User: The target is a GTP-binding protein from the Asgard group.

Target sequence: MSESTKPSKPKKIAKILIMGLDNSGKTSILLSLQKSVNQKKINLLTYYSLKPTPGLNIISIDKQDTRFNIWELGGQQQYRDEYLQDLEKYIQETSKFIYVIDVQDIDRYVEALQYFEDIFKHFNEQDRKKIQLSIFLHKFDPGLDEEPNFSYKTVSTRLTDKISSMIPSDVNYNIFKTTIYTIFEKKLLESVSDEFFTIL

Starting nanobody, numbered sequentially along the chain: QVQLVESGGGMVQPGGSLRLSCAASGFTFSNYWMSWVRRAPGKGPEWVSYIFYGVNVGIYADSVKGRFTISRDNAKNTLYLQMNSLKPEDTALYYCAREVYDGVIEIDYWGQGTQVTVSS

Model: All the structures and binding effects discussed here are predicted rather than measured.

User: What happens with Tyr53Asn and Glu99Leu together?

Model: The binder's Tyr53, in CDR2, hydrogen-bonds to target Gln92 and rests against it and Glu93, while Glu99, in CDR3, only grazes target Ile13. This candidate is predicted to bind better and becomes the parent sequence. Asn53 just brushes Gln92, and Leu99 has no consistent partner. In the binder's framework, however, Val37 and Pro45 gain contacts with target Pro10 and Lys9, respectively, and Arg39 hydrogen-bonds to target Ser8. The nanobody may settle differently, though neither replacement can be credited alone.

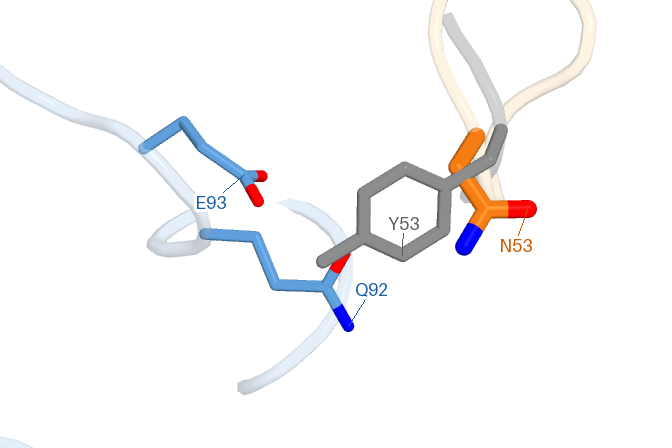
Tyr53Asn beside target Gln92 and Glu93, with the old side chain gray, the new one orange and target residues blue. Throughout, dashed lines are the polar contacts of just the one model drawn; some don't hold up in repeat predictions, and the text doesn't count them.

User: What about Tyr50Thr with Tyr101Pro?

Model: Tyr50, in CDR2, lies against target Ile13 and Asn69 and hydrogen-bonds to the latter. Tyr101, in CDR3, contacts target Glu93, Thr94 and Lys130 and hydrogen-bonds to the Thr94 backbone. The calculation strongly disfavors this pair, so the parent sequence stays. No reliable binding arrangement emerges. Losing two aromatic rings and their hydrogen bonds is a plausible cause, but the effects cannot be separated.

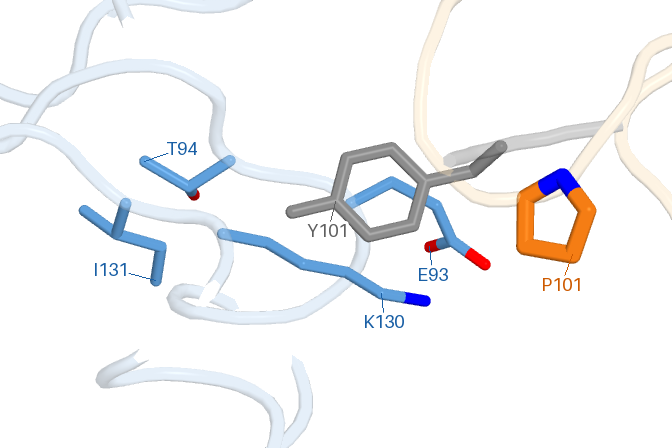
Tyr101Pro, overlaid on the parent sequence's pose, with target Glu93, Thr94, Lys130 and Ile131.

User: How does Asn53Glu with Asp102Trp fare?

Model: Asn53 lightly touches target Gln92, and Asp102, in CDR3, forms a salt bridge with target Lys130. The candidate underperforms badly in silico and is dropped. Its placement on the target is uncertain. Tryptophan cannot keep the salt bridge, and the new glutamate might be repelled by target Glu93, so either could contribute.

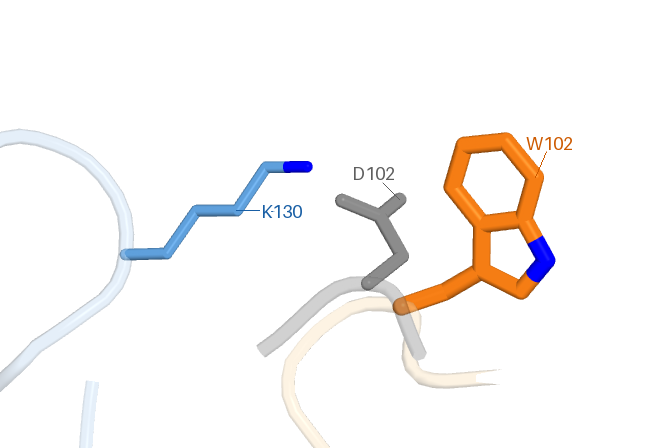
Asp102Trp, overlaid on the parent sequence's pose, with target Lys130.

User: And Tyr101Met alone?

Model: Tyr101 sits against target Glu93, Thr94 and Lys130, with its hydrogen bond to the Thr94 backbone. With methionine, the nanobody is predicted to bind far more weakly, so tyrosine stays. There is no trustworthy complex to inspect, but a flexible, nonpolar chain apparently cannot stand in for the flat ring and its hydroxyl.

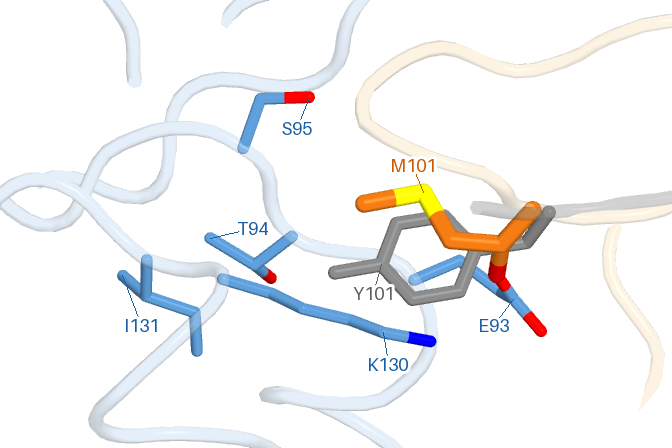
Tyr101Met among target Glu93, Thr94, Ser95, Lys130 and Ile131.

User: What does Asp102Gly do?

Model: Asp102 pairs its negative charge with target Lys130. This candidate is predicted to bind worse and is set aside. Glycine scarcely reaches the lysine. The lost salt bridge is the likely cost, perhaps along with a floppier CDR3.

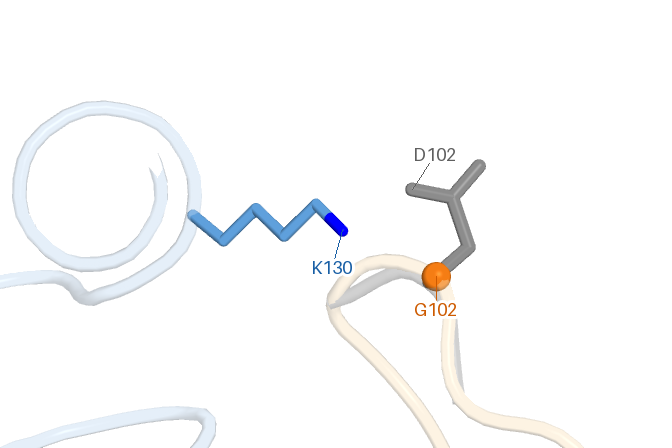
Asp102Gly next to target Lys130.

User: How about Phe52Lys?

Model: Phe52, in CDR2, leans on target Trp71. Lysine is heavily disfavored by the calculation, and the parent sequence keeps phenylalanine. The candidate cannot be placed with confidence. Probably an aromatic neighbor suits the tryptophan, whereas a charged group is costly to bury there.

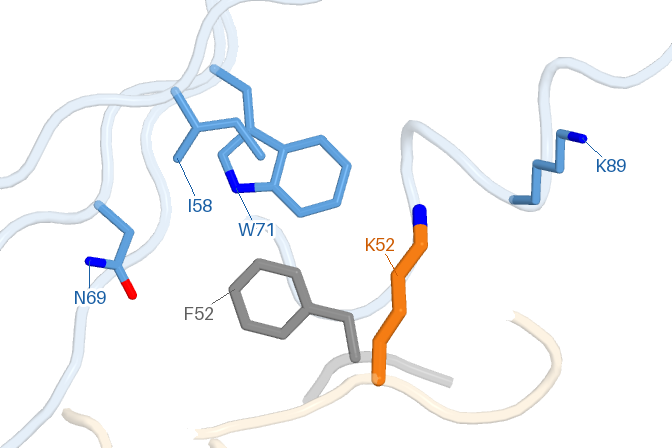
Phe52Lys, overlaid on the parent sequence's pose, with target Ile58, Asn69, Trp71 and Lys89.

User: What comes of Tyr50His?

Model: Tyr50 touches target Ile13 and Asn69, hydrogen-bonding to the asparagine. The histidine candidate is predicted to bind much worse and is not kept. Its binding geometry is unresolved. Although aromatic, histidine is shorter and more polar, and may be unable to cover Ile13 while reaching Asn69.

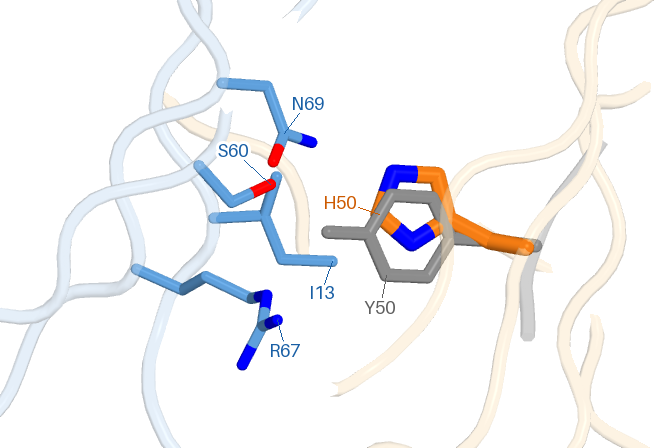
Tyr50His with target Ile13, Ser60, Arg67 and Asn69.

User: And Trp33Ala?

Model: Trp33, in CDR1, presses against target Glu93 and hydrogen-bonds to it. In silico, the candidate outperforms the parent sequence by a wide margin and takes its place. Ala33 hardly touches Glu93, but other binder residues gain contacts: the Gly54 backbone hydrogen-bonds to target Gln92, Ile59 meets target Asn69, and Ile105 meets Glu93. Binder Glu106 loses its contact with target Lys12. Removing the bulky ring may let neighboring loops fit more closely, outweighing the lost hydrogen bond.

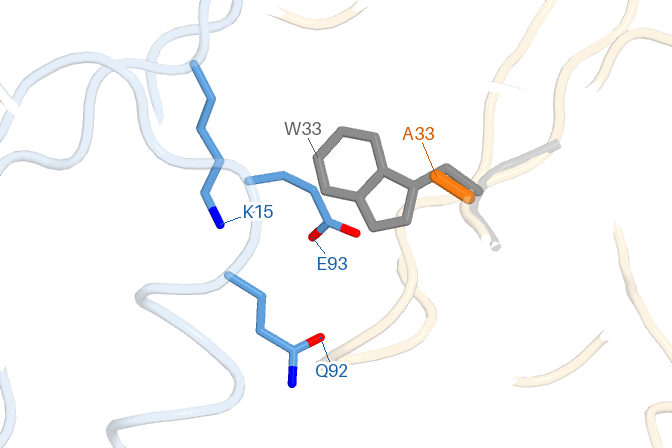
Trp33Ala near target Lys15, Gln92 and Glu93.

User: What happens with Ile105Met?

Model: Ile105, in CDR3, makes a backbone-to-backbone hydrogen bond with target Ile13 and contacts both Ile13 and Glu93. Methionine is favored by the calculation and joins the parent sequence. It keeps those interactions, while binder Pro45, Tyr50 and Phe52 gain contacts with target Ser8, Arg67 and Glu93, respectively. An unbranched, flexible chain may fit this space more easily and let its neighbors settle.

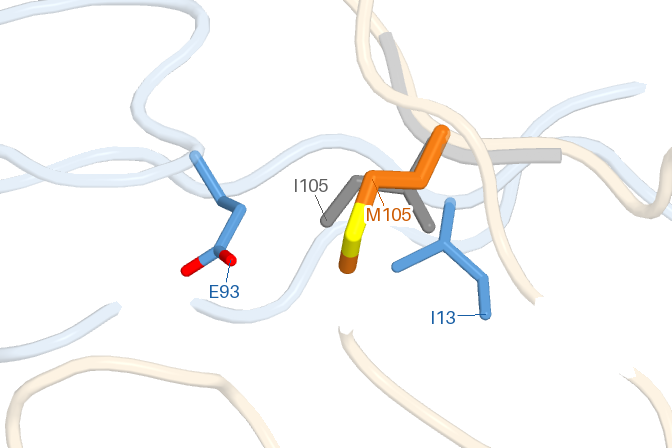
Ile105Met with target Ile13 and Glu93.

User: How does Glu106Arg fare?

Model: In the current parent sequence, Glu106 of CDR3 forms a salt bridge with target Lys9 and again touches target Lys12. The candidate is predicted to bind about equally well, so glutamate stays. Arginine puts a positive charge near Lys12, which ought to be unfavorable; the contacts do not explain why it is tolerated.

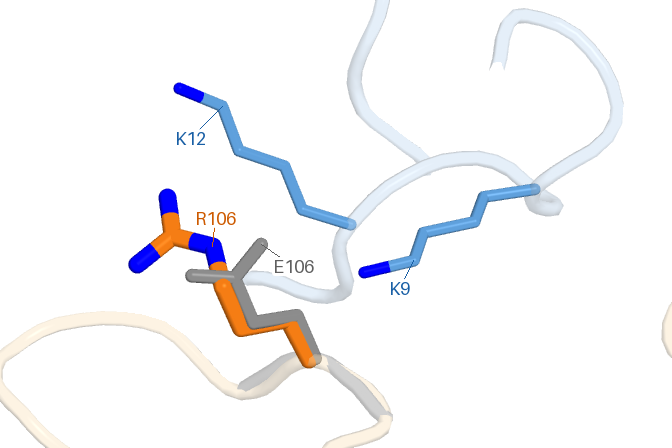
Glu106Arg near target Lys9 and Lys12.

User: What about Gly54Asn?

Model: Gly54, in CDR2, hydrogen-bonds through its backbone to target Gln92. This candidate is predicted to bind much more weakly and is discarded. Asn54 contacts target Lys89 and Gln92, hydrogen-bonding to the Lys89 backbone and to Gln92. Yet binder Tyr50 loses target Arg67, Phe52 loses target Asn69, and the Asn53 backbone loses a hydrogen bond to target Glu93. Adding a side chain may displace the loop or strain a turn that suits glycine, costing more than the new bonds return.

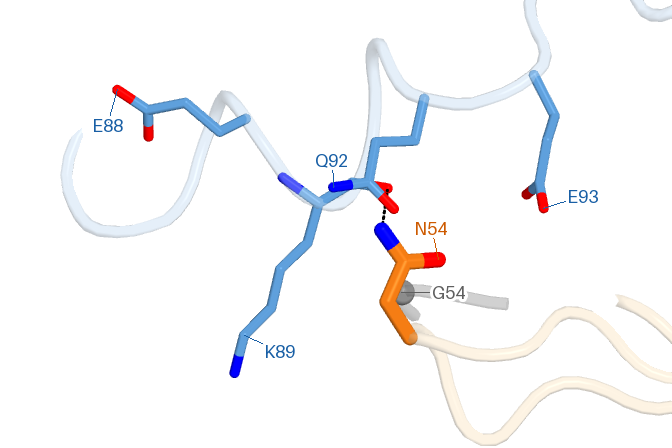
Gly54Asn with target Glu88, Lys89, Gln92 and Glu93.

User: And Val55Glu together with Asp102Gln?

Model: Val55, in CDR2, nestles against target Trp71, Lys89 and Tyr90, while Asp102 pairs with target Lys130. The combination greatly underperforms in silico, leaving the parent sequence unchanged. Glu55 retains only Lys89, and Gln102 has no lasting contact. The three CDR2 interactions lost with Gly54Asn disappear again, although binder Phe52 and Val104 gain target Gln92 and Lys12, respectively. Both a charge at an aromatic patch and the missing salt bridge could be responsible.

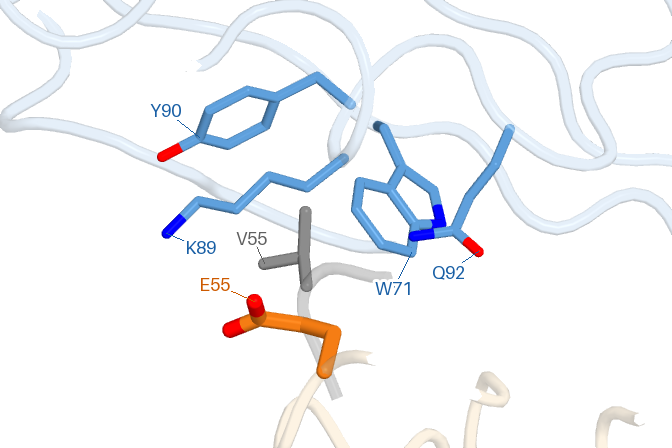
Val55Glu with target Trp71, Lys89, Tyr90 and Gln92.

User: What does Met105Trp do?

Model: Met105 lies against target Ile13 and Glu93 and shares a backbone hydrogen bond with Ile13. The calculation strongly disfavors tryptophan, so methionine remains. Trp105 preserves those interactions and even adds a hydrogen bond to the Glu93 backbone. However, binder Phe52 loses target Asn69 and Glu93, and binder Asn53 loses its backbone bond to Glu93. The large ring may push CDR2 out of position.

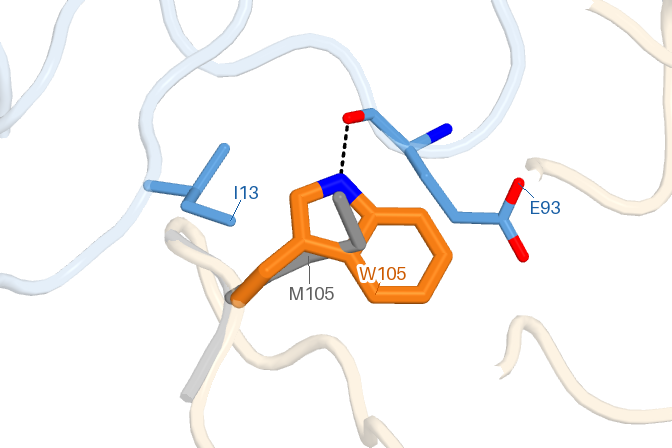
Met105Trp beside target Ile13 and Glu93.

User: How about Tyr101Ser?

Model: Tyr101 still spans target Glu93, Thr94 and Lys130 and bonds to the Thr94 backbone. With serine, the nanobody is predicted to bind far worse, and the replacement is dropped. Ser101 only skims Glu93. Binder Asp102 also loses its salt bridge to Lys130, and Leu99 loses the contact it now makes with target Ile13. This suggests that the tyrosine both grips the target and braces CDR3.

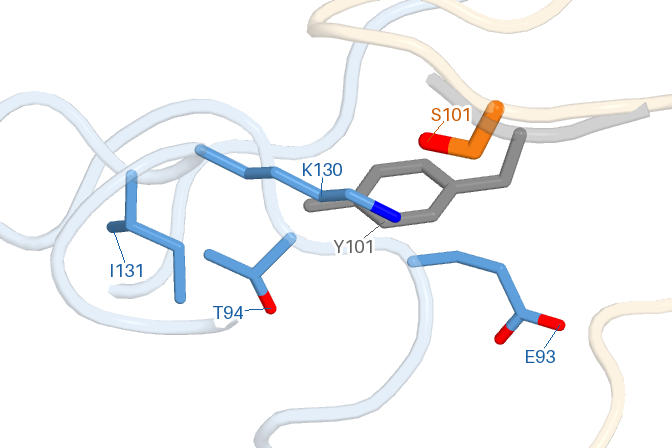
Tyr101Ser with target Glu93, Thr94, Lys130 and Ile131.

User: What comes of Glu106Leu?

Model: Glu106 pairs with target Lys9 and rests against target Lys12. The candidate underperforms in silico, so the parent sequence stands. Leucine keeps the Lys12 contact but loses the salt bridge. Since arginine is tolerated, the missing negative charge cannot be the whole explanation; this position may prefer a long, water-friendly side chain.

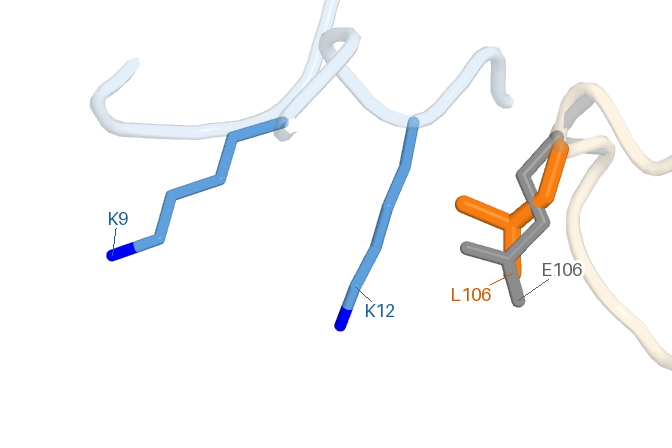
Glu106Leu near target Lys9 and Lys12.

User: Which candidate ranks highest overall?

Model: The one carrying Trp33Ala, Tyr53Asn, Glu99Leu and Ile105Met. It is predicted to bind much more tightly than the starting nanobody, with a confidently modelled interface.

Its sequence: QVQLVESGGGMVQPGGSLRLSCAASGFTFSNYAMSWVRRAPGKGPEWVSYIFNGVNVGIYADSVKGRFTISRDNAKNTLYLQMNSLKPEDTALYYCARLVYDGVMEIDYWGQGTQVTVSS

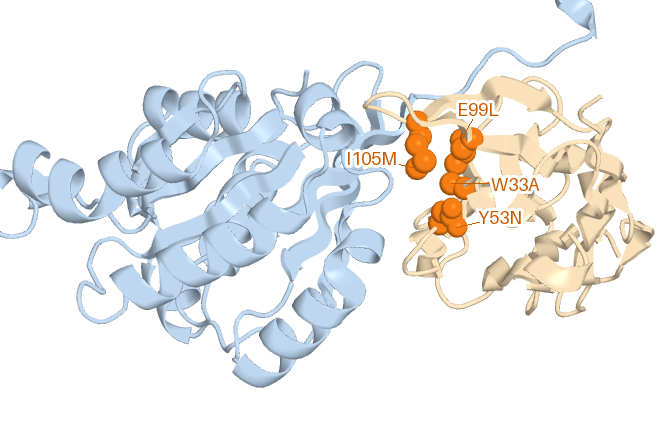
The whole final complex, with the target pale blue, the binder pale orange and side chains that differ from the start as orange spheres.

User: What does this target want from a binder?

Model: In CDR2, the predictions favor tyrosine at 50 against target Ile13, Arg67 and Asn69, and phenylalanine at 52 against target Lys15, Asn69, Trp71 and Glu93. They also favor glycine at 54. Nonpolar Val55 appears to suit target Trp71 and Tyr90, though it is never replaced alone.

In CDR3, they favor tyrosine at 101, bonded to the target's Thr94 backbone, aspartate at 102 facing target Lys130, and flexible methionine at 105 against target Ile13 and Glu93. Position 106 accepts glutamate or arginine. Binder framework residues, including Pro45, Trp47 and Trp110, cover the target's stretch from Pro7 to Ile13, but their importance is untested. Small alanine is preferred to tryptophan at binder position 33, while Asn53 and Leu99 are supported only as a pair.

The calculations disfavor replacing Tyr50 or Tyr101 with the smaller residues tried, putting lysine at 52, removing the acid at 102, placing leucine at 106, and adding bulk at 54 or 105, where new local hydrogen bonds come with lost contacts along CDR2.